Mutating an antibody Fv against a Flavobacteriales ferredoxin-type protein

The target is a 4Fe-4S ferredoxin-type domain-containing protein from Flavobacteriales, or possibly one domain of it: MFIISFQRKKCIGCNYCIESSPLHFKMSKTDGKSFLLNSIKKKNFYILKTNNYFTYLKCKIASTICPVNIIKLFYINCFIKN

The starting antibody Fv is: VH: QVQLQESGPGLVKPSETLSLTCTVSGFSLSNYGVHWVRQAPGKGLEWLGVIFTYGFANYNTPFTSRLTISVDTSKNQFSLKLSSVTAADTAVYYCARDDQTPLAHWGQGTLVTVSS VL: EIVLTQSPDFQSVTPKEKVTITCRASQSVYILLHWYQQKPDQSPKLLIKHASTLESGIPSRFSGSGSGTDFTLTINSLEAEDAATYYCQQDYSRVPTFGQGTKLEIK

The two are predicted to dock like this:
């Protein structure tokens, strides 16, 4: 399972992640900051959990490009389903 | 210490299946995928595929019909099988850890020669 | 497939000189371009990640620059131990690809 963590409060509104990964990041019209689609807010972070490799690759691009390093990626073998 | 080590037969006959293992230590397979990369003698590097321990694999397009990458978490082993080999499959085969960054941890490589 | 084209294919250089190797991508890879060094009978060694970030333990004479399609690896005072083949690699696309390599020899 891939986990994408986005600390939205620290976003500076540069739009780099939106331009590089438009299927996963959108601009919020409310505050001009980026928004990680299909994520769940947990405390100060927006968390997206996925088994989709292409989602992981696109979010890795966004993470690399982010000038404030607020997009983090993790891999966890939590895929125990019966 | 993070370690990866490839092993295999060294010599494979044309039309047969090439089988390799990558034995890993010093890290949890729960947190990392493994890539396979090969290099024909005197040639450049060619990416083959990646696998994550829940069984997801992503293959380089020309290999989708011949290549199978698998994992055995109980043995700390990743495996590669390449079917219907030819002389063009002669190469040094490397495994490398996926660190969510570029490949920083490589095995030493193992040469596989495809010859009659 | 994203094709990476390196220049030159081969260069013979004098110690302490500045060496520049280029890598051109067939389409933008943003900064998802990395540089490796490979000596004979050894596995590739990561030098530069994300176009310009020096990997831990790599000497500061190595530097990288560029974004999009045009990238440069620079060695600012070549040492004898830098004789090797150098590869660029992109991981922007689903299928990572490598450049054809640049072989450096010491005069």

The site combines a helical stretch, from target Tyr53 to Ile65, with strands carrying Phe2 and Tyr75 and the tail beyond them. The light chain faces the helical part, while the heavy chain reaches across to the strands. Antibody residues are marked heavy or light, and numbering is sequential along each chain. Nothing here is measured in a lab: structures and outcomes alike are computed.

Problem: Is the heavy Ser30→Thr mutant predicted to hold onto the target as well as before?

Solution: Yes, about as well. Both residues make a backbone-to-backbone hydrogen bond with target Asn77, and threonine also rests against it. Elsewhere, light Ile31 gains contact with target Ile65, while heavy Asp98 loses its hydrogen bond to target Tyr56. The start remains the parent sequence, the best design so far.

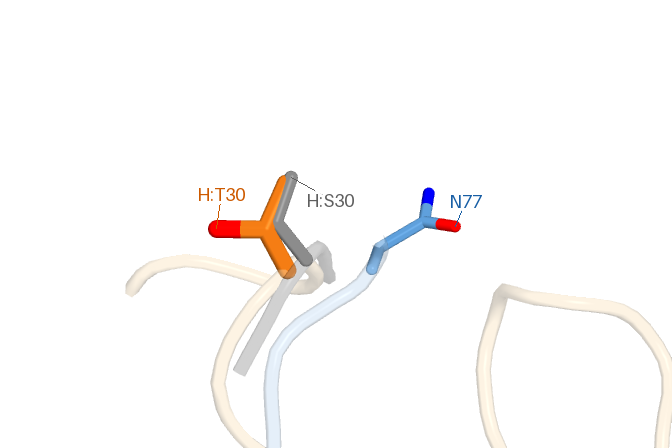
Heavy Ser30→Thr beside target Asn77, with the old side chain gray, the new one orange and the target blue. Each close-up shows one of several predicted models, with close polar atoms joined by dashes; only those that persist from model to model count as bonds in the text.

Problem: Up, down or flat: where does light Ser93→Asp send predicted binding?

Solution: Far down, and the mutation is dropped. The serine has no steady target contact and the mutant cannot be placed reliably, so contacts do not explain the loss.

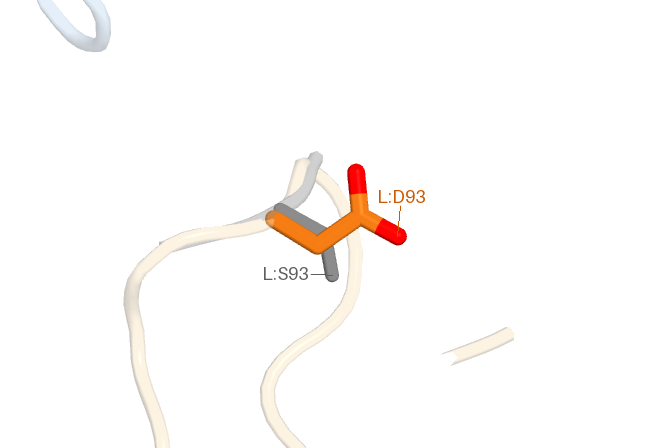
Light Ser93→Asp, with no target residue near enough to draw.

Problem: Gain, loss or no change from heavy Tyr32→Leu?

Solution: A large predicted loss, so tyrosine stays. It only grazes target Tyr75, yet the mutant's position becomes uncertain. The ring may support its own loop in a way leucine cannot.

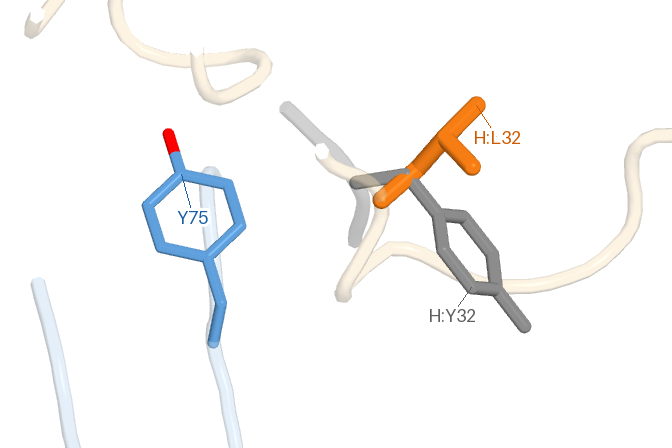
Heavy Tyr32→Leu near target Tyr75.

Problem: Will light Arg94→Tyr let the antibody engage the target more strongly?

Solution: Yes, more strongly, by prediction. Arginine just brushes target Leu57, whereas tyrosine lies against Phe54, Leu57 and Lys58, probably because a broad ring suits this largely nonpolar patch. Heavy Tyr54 also gains contact with target Phe2, though heavy Asp98 loses its bond to target Tyr56. This mutant becomes the parent sequence.

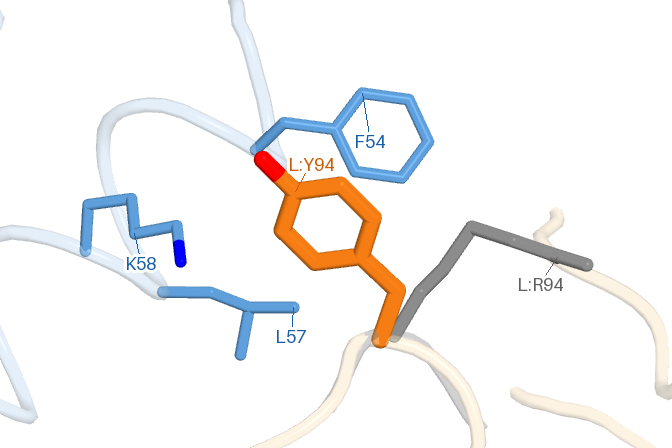
Light Arg94→Tyr with target Phe54, Leu57 and Lys58.

Problem: Is the heavy Asn31→Gly mutant a stronger binder?

Solution: No, it is predicted to be weaker, and asparagine stays. Glycine lacks the side chain that hydrogen-bonds to the backbone of target Tyr75, and it may also loosen the loop. No dependable arrangement emerges for the mutant.

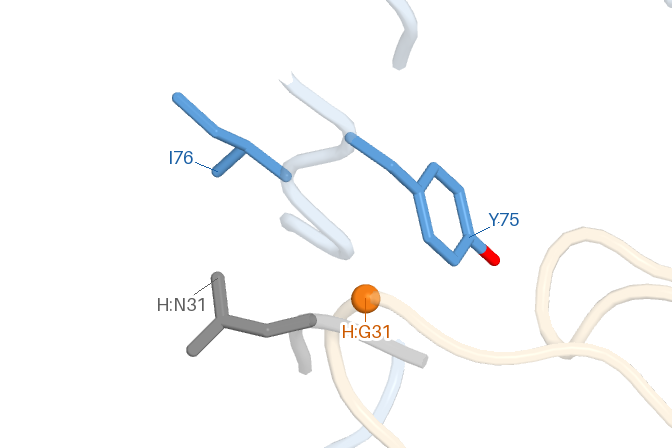
Heavy Asn31→Gly beside target Tyr75 and Ile76.

Problem: Does the heavy Ser30→Thr + light Leu32→Phe + light Asp91→Ala mutant hold on as well as the parent sequence?

Solution: No, its predicted hold is far weaker, and all three mutations are dropped. In the parent sequence, light Leu32 nestles against target Ile61 and Thr64, and light Asp91 forms a salt bridge with target Lys60. The mutant's placement is unclear. Since heavy Thr30 alone is neutral in the starting design, crowding by phenylalanine or the lost charge seems likelier to blame, but the two cannot be separated.

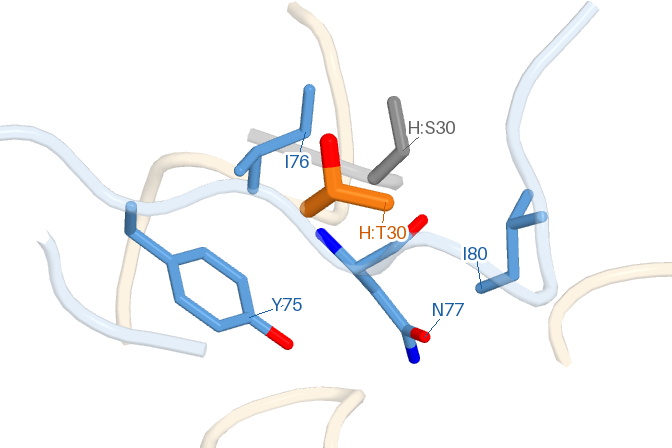
Heavy Ser30→Thr, laid onto the parent sequence's pose, with target Tyr75, Ile76, Asn77 and Ile80.

Problem: Up, down or flat: how does heavy Tyr54→Asp affect computed binding?

Solution: Up, and the mutation joins the parent sequence. Tyrosine leans on target Phe2 and Tyr75 and hydrogen-bonds to the backbone of Asn51. Aspartate keeps only the bond from its own backbone to target Tyr75. Fewer contacts do not explain a gain, though a negative charge may suit this lysine-rich target.

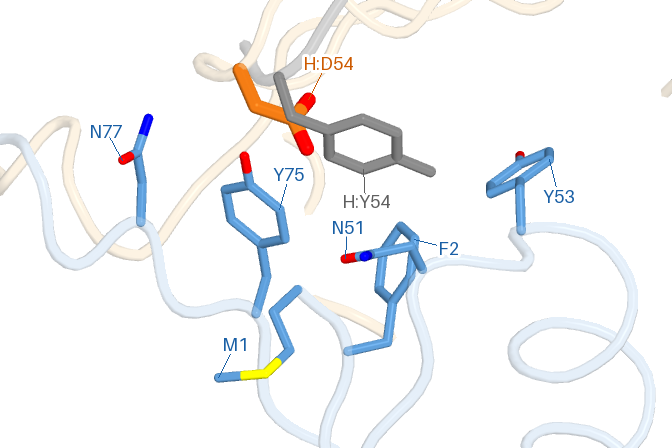
Heavy Tyr54→Asp among target Phe2, Asn51, Tyr53 and Tyr75.

Problem: Does heavy Thr53→Arg bring a gain, a loss or no change?

Solution: A large predicted loss, so threonine stays. Its backbone hydrogen-bonds to target Tyr75 and Asn77, its hydroxyl bonds to Asn77, and it touches Ile80. Arginine leaves the complex without a trustworthy model, perhaps because it cannot fit this close network.

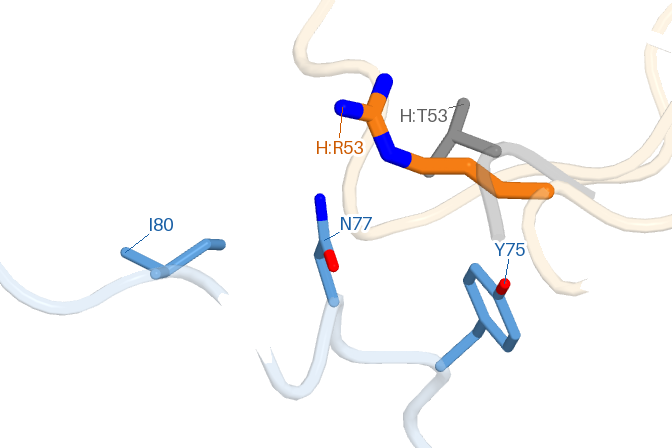
Heavy Thr53→Arg with target Tyr75, Asn77 and Ile80.

Problem: Will heavy Thr53→Asp make the antibody engage more strongly?

Solution: No, far less strongly in the prediction, and it is set aside. Again the docking is uncertain. Aspartate is short, so bulk alone is an unlikely explanation here; threonine's hydroxyl and branched shape probably matter.

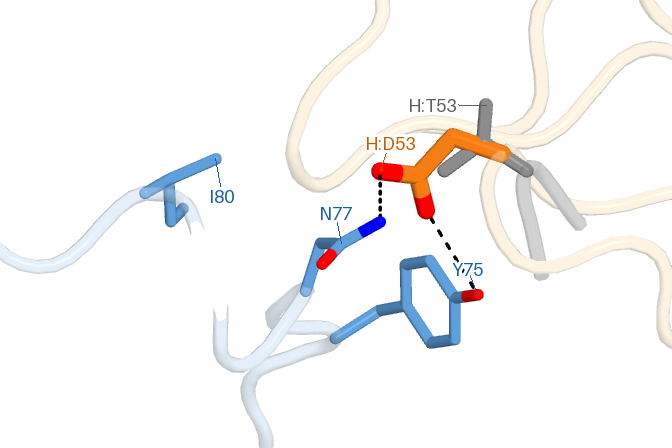
Heavy Thr53→Asp with target Tyr75, Asn77 and Ile80.

Problem: Is the heavy Gln100→Arg + light Tyr30→Ser + light Tyr94→Arg mutant a stronger binder?

Solution: Yes, it is predicted to be stronger, and it becomes the parent sequence. Where glutamine only skims the target, heavy Arg100 hydrogen-bonds to the backbone of target Leu73 and lies against Phe74. Light Ser30 gives up most of the contact with target Ile65, and light Arg94 keeps target Phe54 and Leu57 but loses Lys58. Target Lys60 gains contact with heavy Thr101 and a bond to the backbone of light Asp91, while heavy Val50 leaves target Tyr53. No single mutation can take the credit.

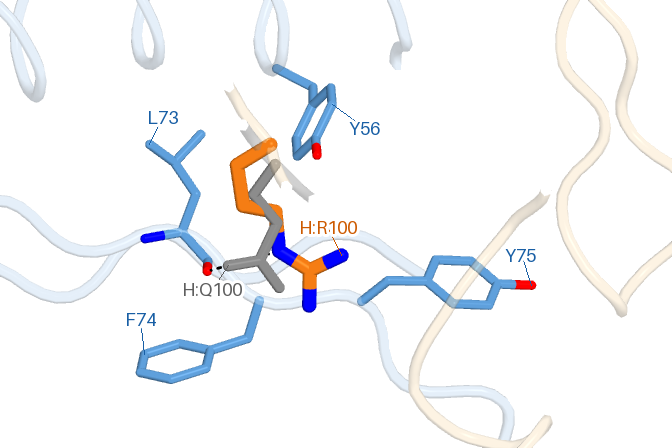
Heavy Gln100→Arg with target Tyr56, Leu73, Phe74 and Tyr75.

Problem: Does the heavy Arg100→Glu mutant hold on as well as before?

Solution: No, it is expected to hold far less well, so arginine stays. Glutamate reverses the charge and cannot donate a hydrogen bond to the backbone of target Leu73, which may be why the mutant finds no convincing position.

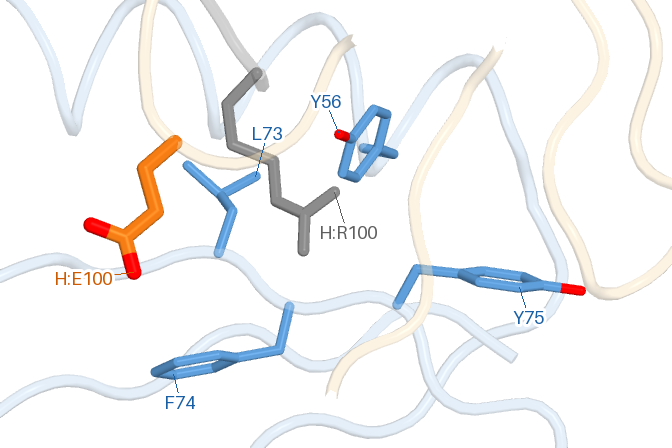
Heavy Arg100→Glu, laid onto the parent sequence's pose, with target Tyr56, Leu73, Phe74 and Tyr75.

Problem: Does predicted binding go up, go down or stay flat with heavy Leu29→Ile?

Solution: Flat, and the parent sequence stands. Both of these similar nonpolar side chains make only glancing contact with target Ile80.

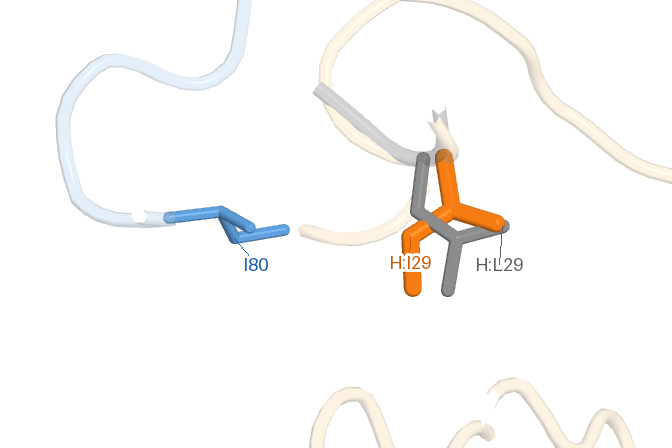
Heavy Leu29→Ile near target Ile80.

Problem: Gain, loss or no change from light Arg94→Leu?

Solution: A predicted loss, so arginine remains. Leucine keeps target Leu57 but trades Phe54 for Tyr53. Tyrosine and arginine can both reach target Phe54, suggesting that reach matters more here than nonpolar character alone.

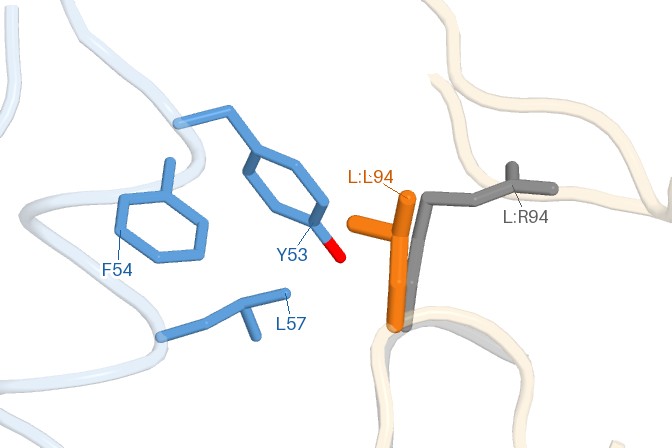
Light Arg94→Leu with target Tyr53, Phe54 and Leu57.

Problem: Will light His50→Leu let the antibody engage more strongly?

Solution: No, far less strongly as modelled, and histidine is kept. Both residues touch target Thr64, but three other pairs separate: heavy Arg100 and target Phe74, heavy Thr101 and target Lys60, and light Ile31 and target Thr64. The flat, polar ring may help seat the neighbouring loops.

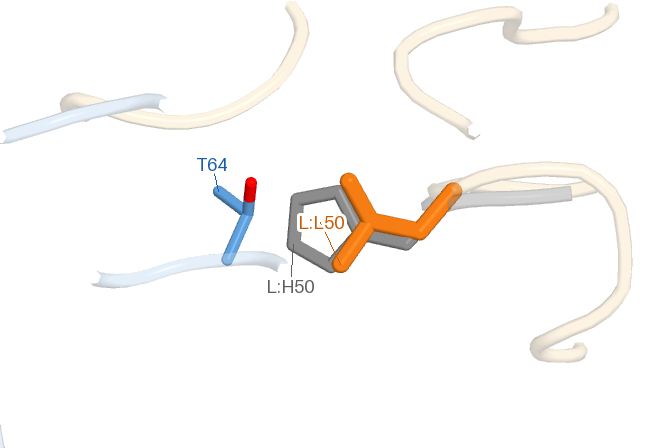
Light His50→Leu beside target Thr64.

Problem: On the current parent sequence, does heavy Thr53→Arg make a stronger binder?

Solution: No, the prediction is again far weaker, so threonine stays. The mutant has no reliable placement, and the intervening mutations apparently cannot make up for threonine's fit against target Tyr75, Asn77 and Ile80.

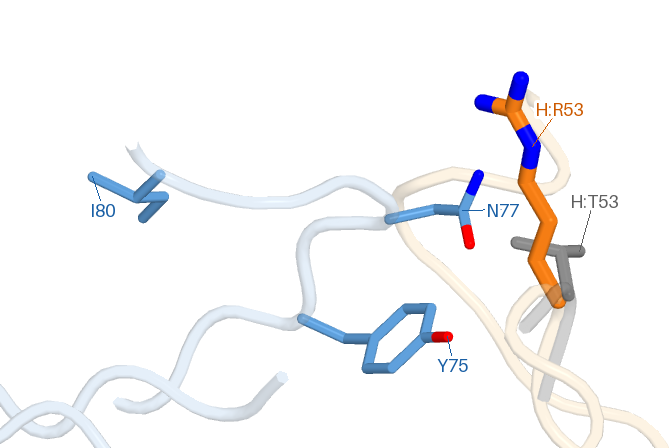
Heavy Thr53→Arg beside target Tyr75, Asn77 and Ile80.

Problem: Does the heavy Arg100→Tyr mutant keep as good a hold on the target?

Solution: No, its computed hold is far poorer, and it is dropped. A ring could in principle pack against target Phe74, but no clear complex results. With glutamate also faring badly, arginine's positive charge and flexible reach to the backbone of target Leu73 seem important.

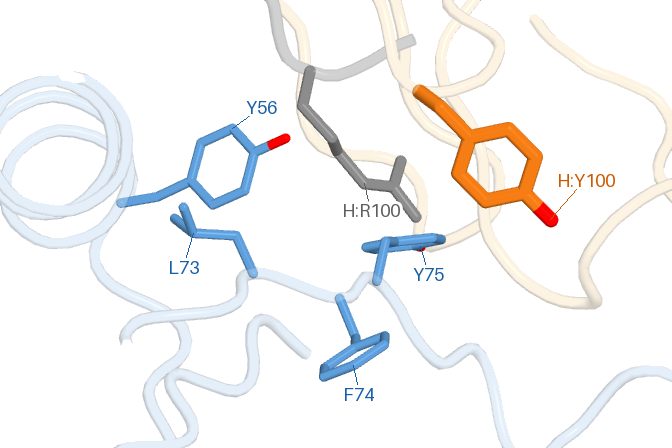
Heavy Arg100→Tyr, laid onto the parent sequence's pose, with target Tyr56, Leu73, Phe74 and Tyr75.

Problem: Up, down or flat: what does heavy Ser30→Arg do to predicted binding?

Solution: Up, and the mutation is kept. Arginine preserves serine's hydrogen bonds with target Asn77 and Asn82 and its contact with Ile80. It adds packing against target Ile76 and Asn82 and a bond to the backbone of Ile80, although heavy Thr53 loses touch with that residue. A long side chain tipped with hydrogen-bond donors probably covers this tail better than serine or threonine can.

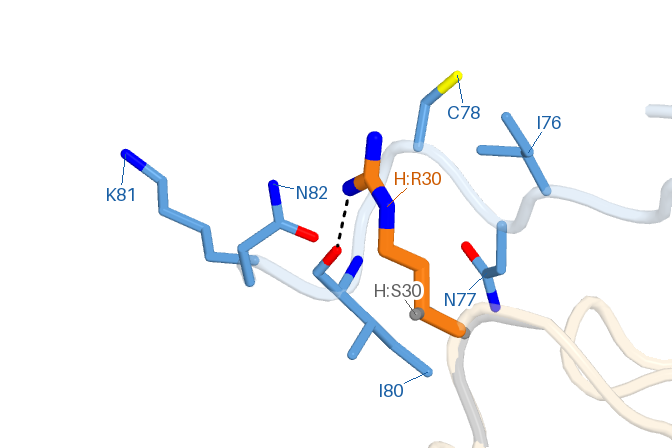
Heavy Ser30→Arg with target Ile76, Asn77, Ile80 and Asn82.

This last mutant is the best overall, with a confidently modelled interface and far better predicted binding than the start. It carries heavy Ser30→Arg + heavy Tyr54→Asp + heavy Gln100→Arg + light Tyr30→Ser, with light position 94 back at arginine.

Its sequence is: VH: QVQLQESGPGLVKPSETLSLTCTVSGFSLRNYGVHWVRQAPGKGLEWLGVIFTDGFANYNTPFTSRLTISVDTSKNQFSLKLSSVTAADTAVYYCARDDRTPLAHWGQGTLVTVSS VL: EIVLTQSPDFQSVTPKEKVTITCRASQSVSILLHWYQQKPDQSPKLLIKHASTLESGIPSRFSGSGSGTDFTLTINSLEAEDAATYYCQQDYSRVPTFGQGTKLEIK

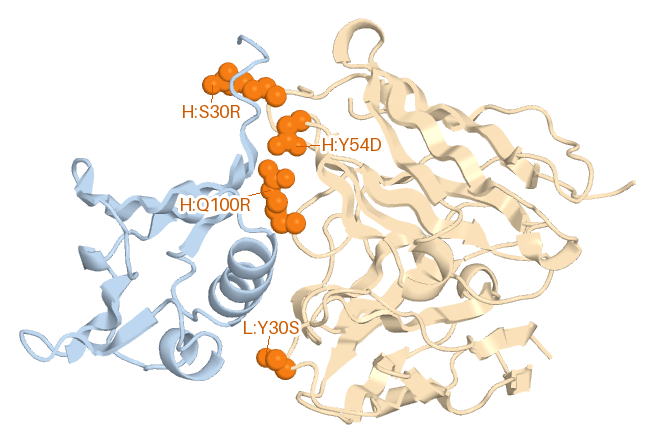
The whole final complex, with the target pale blue, the antibody pale orange and side chains that differ from the start as orange spheres.

What, then, does this target want? Along its strand and tail, from Leu73 to Asn82, the predictions favor hydrogen-bonding partners: a long arginine at heavy 30, asparagine at heavy 31, a compact threonine at heavy 53 and aspartate over tyrosine at heavy 54. They also strongly prefer arginine to glutamate or tyrosine at heavy 100, although its contacts are not among the steady ones in the final model. Heavy Phe52, never varied, supplies a ring against target Phe2, Tyr53 and Tyr75.

Along the helical stretch, the predictions favor tyrosine or arginine at light 94 to span target Phe54 and Leu57, and histidine at light 50 against target Thr64. Light Leu32 by target Ile61 and light Asp91 by target Lys60 look worth keeping, though neither is tested alone. The predictions argue against leucine at light 50, light 94 or heavy 32, glycine at heavy 31, arginine or aspartate at heavy 53, and aspartate at light 93. As heavy Tyr32 and light Ser93 suggest, a residue with little target contact is not necessarily free to change.